# Tuning a nanobody against a phage-associated protein

The target was a bacterial phage-associated protein, or possibly one domain of it. Its binding site combined an exposed strand with neighbouring helices and loops, offering backbone hydrogen bonds, hydrophobic patches and several acidic side chains.

Target sequence: MENGQRNKRFPLEKRIFYLEHSGRYLMICALSDYSQNKHTVVMANFIYPDEKTDWRNLDDLFNELVLEELQASFMDWYPTVEEAINRHLEDFS

Starting nanobody (VHH) sequence: QVQLVESGGGLVQAGGSLRLSCAASGSLFSSLDMGWYRQAPGKQRELVAAITGGGRTDYADSVKGRFTLSRDNAKNTVYLQMNSLKPEDTAVYYCNVGRFRNYWGQGTQVTVSS

Predicted starting complex, target first:
């Protein structure tokens, strides 16, 4: 598949998505593993444009959670990042 | 690993009050949203109240004016003060941080009798 070939050299990818709703954003932090064609949502947090966000702390936690998953798998993985996001939204909507 | 400790549930008569506590381990969680969710038998889990790292709060319409959420970032703890309790508030209450799917603990039972 094109994604598998495109990411053969770099199989792991951290991805950030923003979902806008009612003047705020849900920041969705995901991990894609192209070597196994699987994807997961690692964490999510609301971002309010009129509040200060501690971006460094959020990035540090994102990285820490990714390392924990790689050392001892504990997250739920899905065949597409869209499915991972949809299942996350169903659990927290 | 993230650990959450929920406490403060119990049996109370309608019109009464309870205070729930949720302590999260780890200093990295001081910037994350923390929130309370509840689930009654046969119903989907629903958001009750959430608070940002900066202290901004959101409440479900059904609890506005009755419940107050506060945060002690030095202790990574949130408190849910529940006043004017109604039988429909009966549920297991769960604390969650950062909306992590795998960090749902046992919860704390709140039962409001008429």
């Amino acid at each position: 598949m094109e994604n598998g070939q495109r990411n053969k050299r770099f199989p792991l990818e951290k991805r950030i998505f923003y979902l806008e709703h009612s003047g705020r954003y849900l920041m969705i932090c995901a991990l894609s593993d192209y070597s196994q064609n699987k994807h997961t949502v690692v964490m999510a947090n609301f971002i309010y444009p009129d509040e200060k966000t501690d971006w460094r702390n959020l990035d540090d936690l994102f990285n820490e959670l990714v390392l924990e998953e790689l050392q001892a798998s504990f997250m739920d993985w899905y065949p597409t990042v869209e499915e991972a996001i949809n299942r996350h939204l169903e659990d927290f909507s | 690993q993230v650990q959450l400790v929920e406490s403060g549930g119990g049996l109370v008569q309608a019109g009464g009050s309870l205070r729930l506590s949720c302590a999260a381990s780890g200093s990295l969680f001081s910037s994350l949203d923390m929130g309370w969710y509840r689930q009654a038998p046969g119903k989907q889990r629903e958001l009750v109240a959430a608070i940002t790292g900066g202290g901004r709060t959101d409440y479900a319409d059904s609890v506005k004016g009755r419940f107050t959420l506060s945060r002690d970032n030095a202790k990574n703890t949130v408190y849910l003060q529940m006043n004017s309790l109604k039988p429909e508030d009966t549920a297991v209450y769960y604390c969650n941080v950062g909306r992590f799917r795998n960090y749902w603990g046992q919860g704390t039972q709140v039962t409001v009798s008429s």

Residues are numbered sequentially along each chain, not by an antibody scheme. Of the nanobody's three binding loops, CDR1 initially lay against target Asn45, Asn57 and Leu61, and CDR2 met target Tyr48, Asp50 and Glu51. CDR3 ran along the target strand at Ala44 and reached target Phe74 and Phe92. All structures and binding outcomes here were predicted computationally, not measured.

## 1. Asp33 to Pro and Asn102 to Phe

Changing Asp33 to Pro and Asn102 to Phe weakened predicted binding relative to the starting design. Binder Asp33 had hydrogen-bonded to target Asn45 and Phe46, and binder Asn102 to the backbone of target Phe74. The mutant could not be placed reliably, so its contacts were unknown. Proline lacks a backbone NH, which may have mattered, but neither change was isolated.

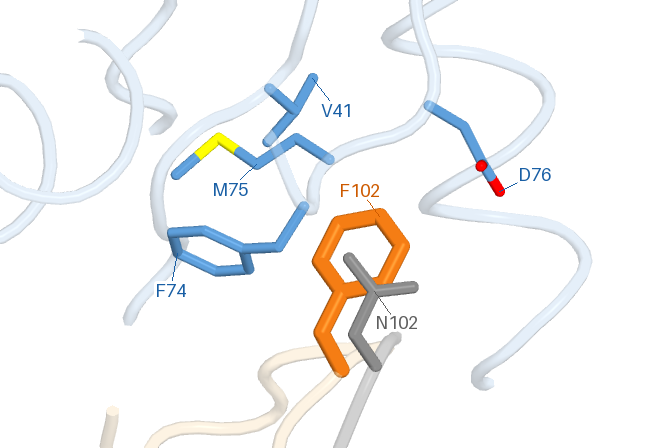
Asn102 to Phe near target Phe74, Met75 and Asp76, with the old side chain gray, the new one orange and target residues blue. Throughout, dashed lines are the polar contacts of just the one model drawn; the description keeps to bonds found in a majority of the models.

## 2. Ser31 to Pro, Leu32 to Arg and Arg99 to Lys

Computationally, the binder carrying Ser31 to Pro, Leu32 to Arg and Arg99 to Lys bound less well than the starting design. Binder Ser31 had bonded to target Asn57, binder Leu32 had rested on target Leu61, and binder Arg99 had lain against target Ala44, Phe46 and Phe92. With no trustworthy model of the mutant complex, the loss could not be traced.

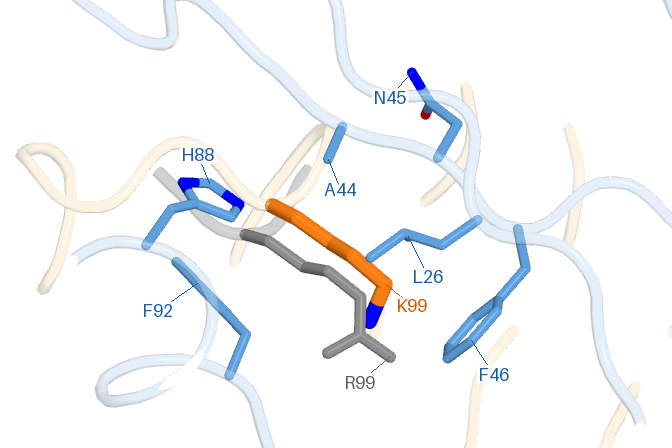
Arg99 to Lys near target Ala44, Phe46 and Phe92.

## 3. Thr52 to Glu

Thr52 to Glu kept predicted affinity about unchanged. The threonine had touched target Tyr48. Glutamate added a hydrogen bond to that residue, reached target Phe46 and formed a salt bridge with target Arg24. The cost of stripping water from charged groups may have cancelled these gains, and the starting design stayed.

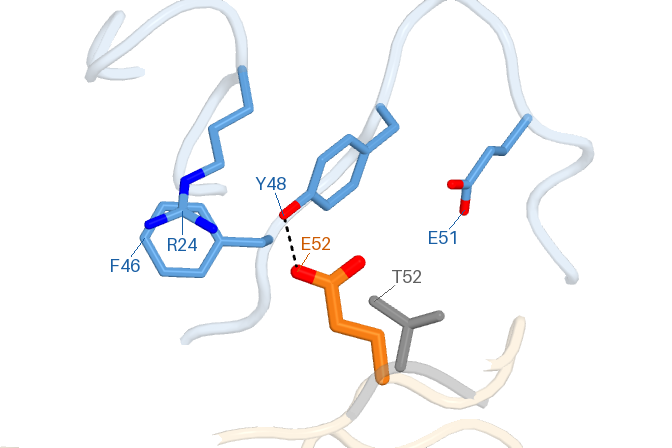
Thr52 to Glu near target Arg24, Phe46 and Tyr48.

## 4. Leu28 to Ala and Tyr103 to Trp

Set against the starting design, the mutant with Leu28 to Ala and Tyr103 to Trp was predicted to bind about the same. Alanine gave up the leucine's contacts with target Leu61 and Glu64, while tryptophan met target Leu65 instead of Phe74. Binder Ser27 gained a hydrogen bond to target Glu64. Gains and losses may have balanced, and neither change was kept.

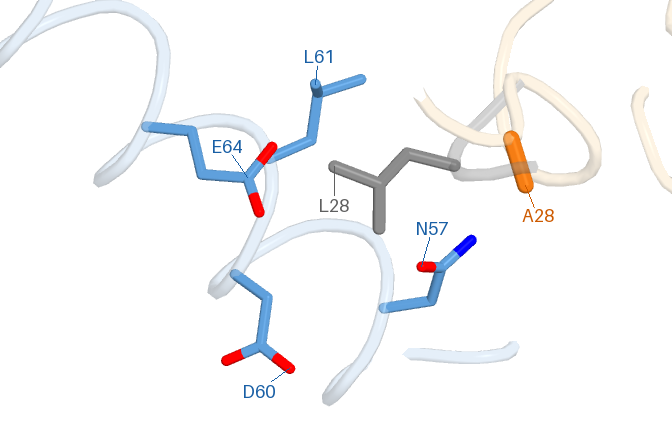
Leu28 to Ala near target Leu61 and Glu64.

## 5. Asp58 to Trp

Changing binder Asp58 to Trp left predicted binding much as it was. The aspartate had only grazed target Arg24, so there was probably little to lose. The mutant's placement was too uncertain to show what tryptophan did, and the change was dropped.

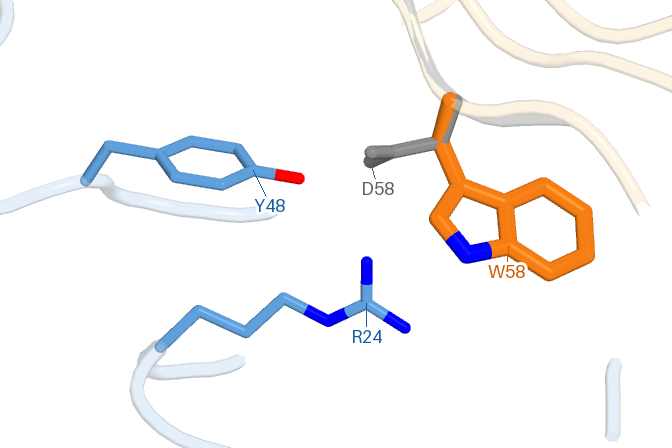
Asp58 to Trp near target Arg24 and Tyr48.

## 6. Leu32 to Ala and Asn102 to Ser

Computationally, the binder carrying Leu32 to Ala and Asn102 to Ser bound better than the start and became the best design so far. Alanine only brushed target Leu61, where leucine had packed, and serine rested against target Phe74 instead of bonding to its backbone. Binder Ser31 and Asp33 gained hydrogen bonds to target Asn57 and Asn45, respectively. Smaller side chains perhaps let CDR1 settle closer, though neither change could be credited alone.

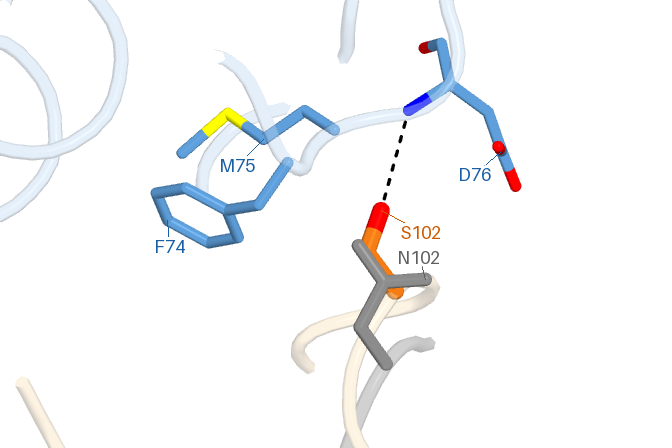
Asn102 to Ser near target Phe74, Met75 and Asp76.

## 7. Asp33 to Leu

Asp33 to Leu lowered predicted affinity relative to the best design so far. The aspartate had hydrogen-bonded to target Asn45 and the backbone of target Phe46. No dependable arrangement emerged for the mutant, but a bulky, nonpolar side chain plausibly fitted this polar spot poorly.

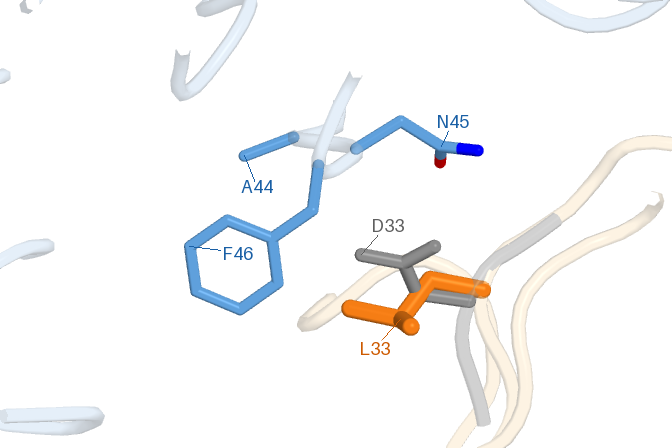
Asp33 to Leu near target Ala44, Asn45 and Phe46.

## 8. Ser31 to Leu

Against the best design so far, the Ser31 to Leu mutant was predicted to bind more weakly. The serine had nestled against target Asn57 and Leu58, hydrogen-bonding to target Asn45 and Asn57. Leucine is larger and lacks a hydroxyl, so it may have disrupted that close fit, although its own contacts could not be established.

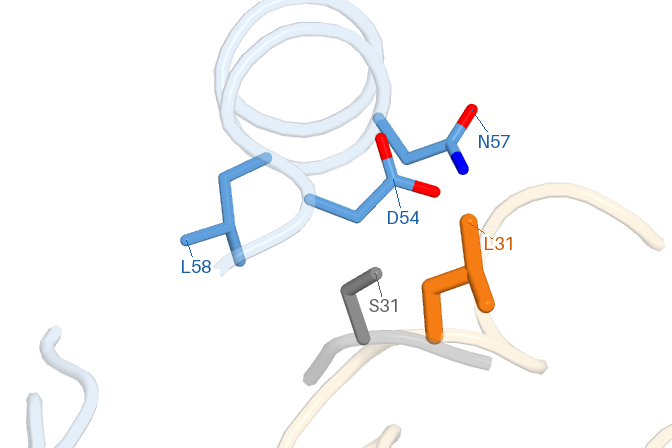
Ser31 to Leu near target Asp54, Asn57 and Leu58.

## 9. Ser31 to Thr and Gly54 to Asp

Changing Ser31 to Thr and Gly54 to Asp in the binder weakened predicted binding. The complex was uncertain, leaving two possible explanations. Threonine's extra methyl group could have crowded the serine's place beside target Asn57. Alternatively, since the glycine had skimmed target Glu51, aspartate could have brought like charges together.

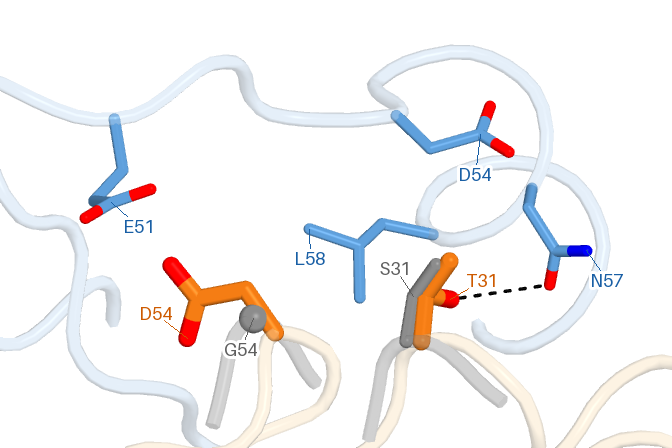
Ser31 to Thr and Gly54 to Asp near target Glu51, Asp54 and Asn57.

## 10. Gly98 to Ala

Computationally, the binder carrying Gly98 to Ala bound more favorably than the best design so far, and the change was carried forward. Alanine preserved the glycine's backbone-to-backbone hydrogen bond with target Ala44 and added contact with target Met43. Its methyl group probably filled a small hydrophobic space, and it may also have made the loop less flexible.

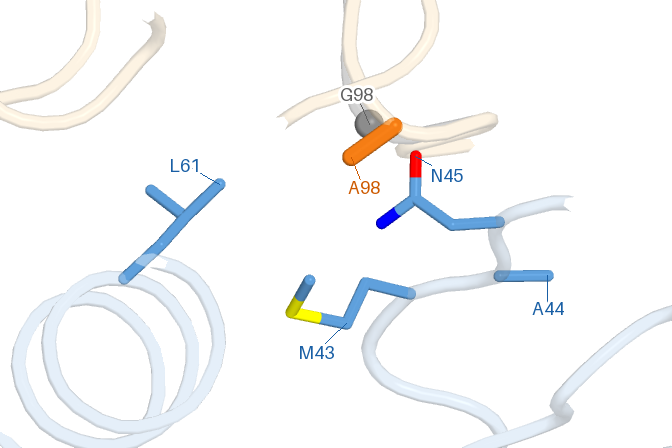
Gly98 to Ala near target Met43 and Ala44.

## 11. Arg99 to Phe

Arg99 to Phe lowered predicted affinity. Both side chains lay against target Leu26, Ala44, Phe46 and Phe92. Phenylalanine, however, lost the arginine's hydrogen bond to the backbone of target Ala44, and a new backbone bond to target His88 apparently did not compensate. Arginine may have suited this pocket because it pairs a long, greasy stem with a polar tip.

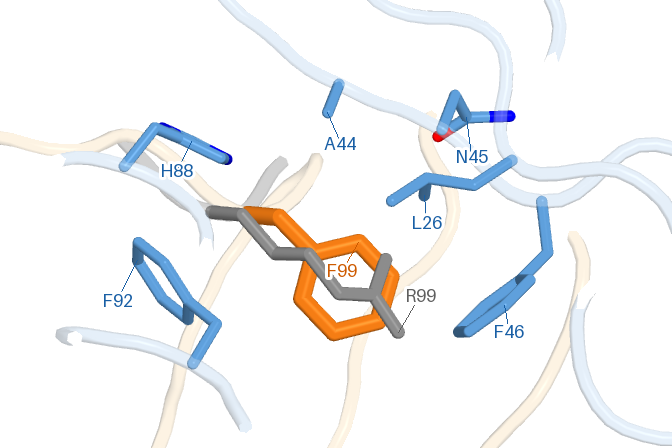
Arg99 to Phe near target Leu26, Ala44, Phe46 and Phe92.

## 12. Ser31 to Thr and Arg56 to Lys

Compared with the best design so far, the mutant with Ser31 to Thr and Arg56 to Lys was expected to bind more weakly. Threonine stayed beside target Asn57 but touched target Asp54 instead of Leu58. Lysine kept the salt bridge to target Asp50 but lost the one to Glu51, which arginine's broader tip had also reached. Binder Asp33 lost its backbone bond to target Asn45 as well. Either change could have been responsible.

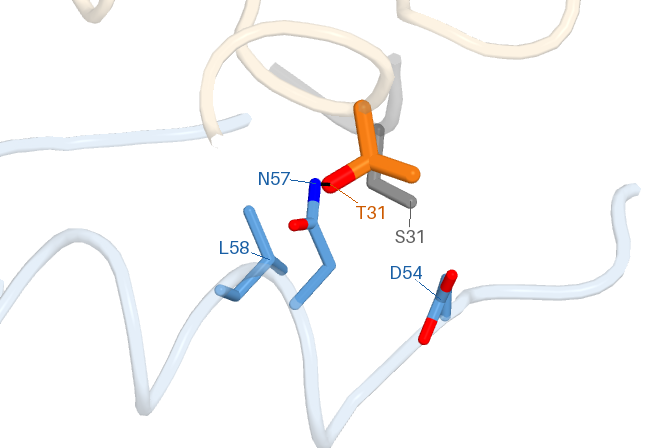
Ser31 to Thr near target Asp54, Asn57 and Leu58.

## 13. Ser31 to Phe, Asp33 to Asn and Ser102 to Asn

Together, Ser31 to Phe, Asp33 to Asn and Ser102 to Asn weakened predicted binding. Phenylalanine gained contact with target Asp54 but lost the serine's backbone bond to target Asn57 and its contact with target Leu58. Binder Asn33 retained bonds to target Asn45 and Phe46, and binder Asn102 touched target Met75 as well as Phe74. This pointed toward binder position 31 without proving it.

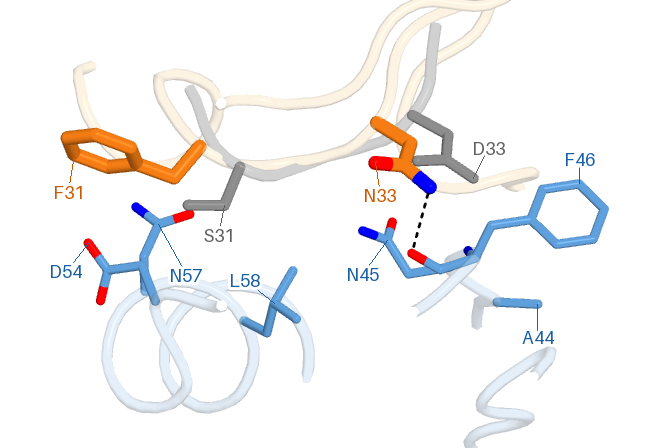
Ser31 to Phe and Asp33 to Asn near target Asn45, Phe46, Asp54 and Asn57.

## 14. Ser30 to Tyr

Computationally, the binder carrying Ser30 to Tyr bound comparably to the best design so far. Serine had scarcely reached target Asn57, whereas tyrosine leaned on it and hydrogen-bonded to target Asp54. These contacts may have been worth little more than contact with water, and the change was not kept.

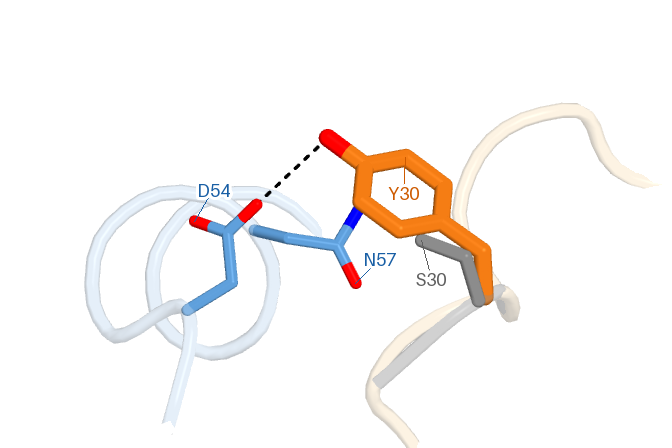
Ser30 to Tyr near target Asp54 and Asn57.

## 15. Arg99 to Leu

Arg99 to Leu reduced modelled affinity. Leucine still touched target Ala44, Phe46 and Phe92, but no longer reached target Leu26 or bonded to the Ala44 backbone. CDR1 also lost contacts with target Asn45, Asn57 and Leu58. As with phenylalanine, hydrophobic bulk alone seemed unable to replace arginine.

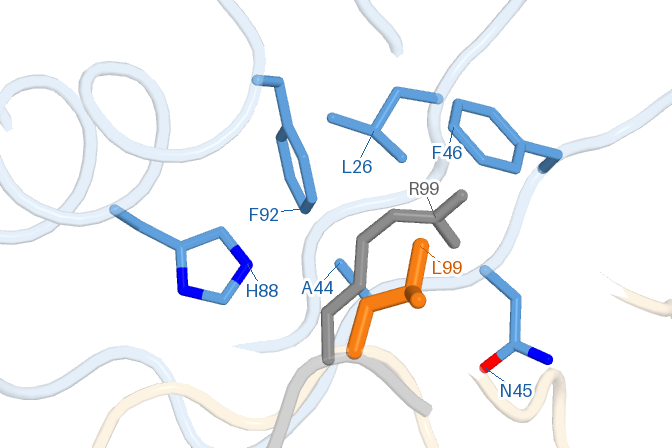
Arg99 to Leu near target Leu26, Ala44, Phe46 and Phe92.

## 16. Phe100 to Leu

Against the best design so far, the Phe100 to Leu mutant was predicted to bind more tightly and took its place. Phenylalanine had touched target Leu65 and Phe74, while leucine sat against target Leu65 and Met43. Binder Tyr103 now met target Phe74 and hydrogen-bonded to target Glu68, and binder Ser30 bonded to target Asn57. The smaller hydrophobic side chain may have fitted better while making room for its neighbours.

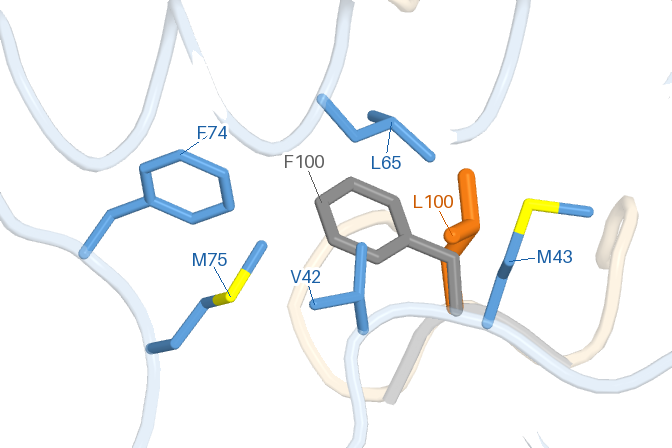
Phe100 to Leu near target Met43, Leu65 and Phe74.

## 17. Phe29 to Leu and Asp33 to Ala

Changing Phe29 to Leu and Asp33 to Ala left predicted binding about the same, and neither was kept. Leucine preserved the phenylalanine's contact with target Leu61. Alanine kept the backbone bond to target Asn45 but lost the aspartate's side-chain bonds to target Asn45 and Phe46. Unless the other change compensated, those bonds were dispensable, suggesting that leucine's earlier problem at binder position 33 was its bulk.

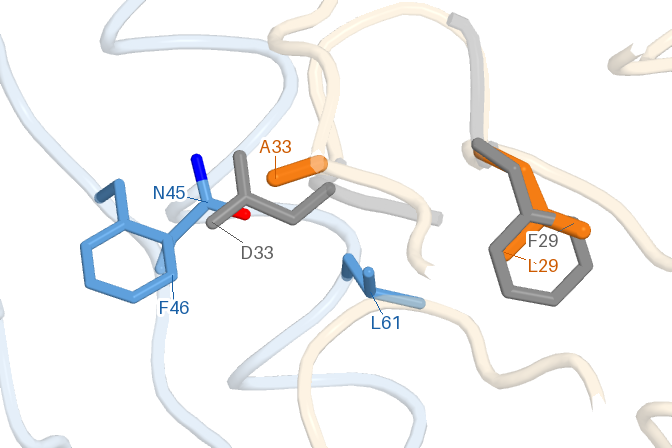
Asp33 to Ala and Phe29 to Leu near target Asn45, Phe46 and Leu61.

## 18. Leu28 to Tyr, Ser102 to Trp and Tyr103 to His

Computationally, the binder carrying Leu28 to Tyr, Ser102 to Trp and Tyr103 to His bound far better than the best design so far, and all three changes were kept. Tryptophan gave up the serine's hydrogen bond to target Phe74 but spread across target Phe74, Met75 and Asp76. Binder Tyr28 kept contact with target Asn57 and Asp60 while leaving Leu61 and Glu64. Binder His103 preserved the contacts with target Glu68 and Phe74.

Elsewhere, CDR1 gained hydrogen bonds to target Asp54 and Asn57, while binder Arg101 lost its salt bridge to target Asp76. The tryptophan's broad ring was a plausible contributor to the gain, but no mutant isolated it.

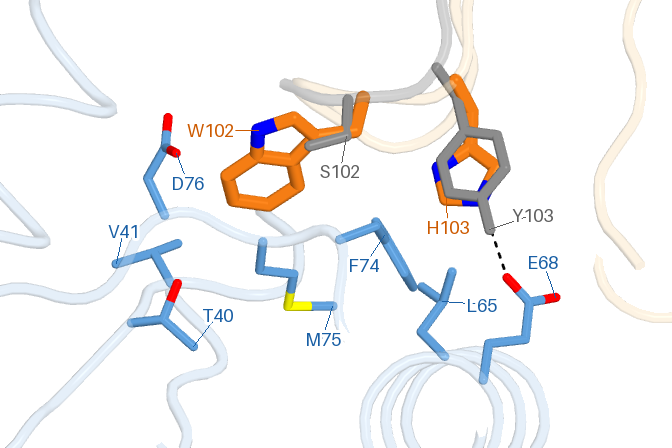
Ser102 to Trp and Tyr103 to His near target Glu68, Phe74, Met75 and Asp76.

## What this target wants from a binder

Mutant 18 was the best design overall, with a confidently modelled interface and far better predicted binding than the start. It carried Leu28 to Tyr, Leu32 to Ala, Gly98 to Ala, Phe100 to Leu, Asn102 to Trp (by way of Ser) and Tyr103 to His.

Final sequence: QVQLVESGGGLVQAGGSLRLSCAASGSYFSSADMGWYRQAPGKQRELVAAITGGGRTDYADSVKGRFTLSRDNAKNTVYLQMNSLKPEDTAVYYCNVARLRWHWGQGTQVTVSS

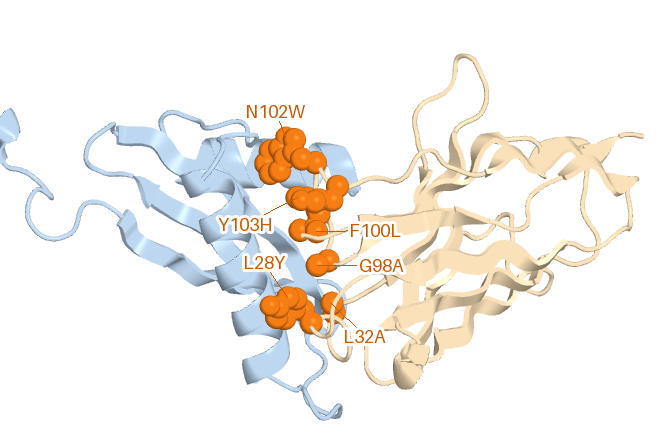
The whole final complex, with the target pale blue, the binder pale orange and side chains that differ from the start shown as orange spheres.

In CDR3, the predictions favored alanine at 98, against target Met43 and Ala44, and leucine at 100, against target Met43 and Leu65. At 99 they favored arginine, which both lay against target Phe46 and Phe92 and bonded to the target backbone. Binder Trp102 over the target's Phe74 loop, His103 beside target Glu68 and Tyr28 in CDR1 were favored as a set.

Elsewhere, the favored designs kept a small serine at 31 beside target Asn57 and an arginine at 56 bridging target Asp50 and Glu51. Binder position 33 accepted aspartate or, alongside another change, alanine, both with a backbone bond to target Asn45.

The predictions argued against purely hydrophobic replacements at binder position 99, leucine at 33 and larger residues at 31, although only leucine was tested alone there. Extra contacts from binder positions 30 and 52 brought no clear gain, suggesting that close fit mattered more than simply touching more of the target.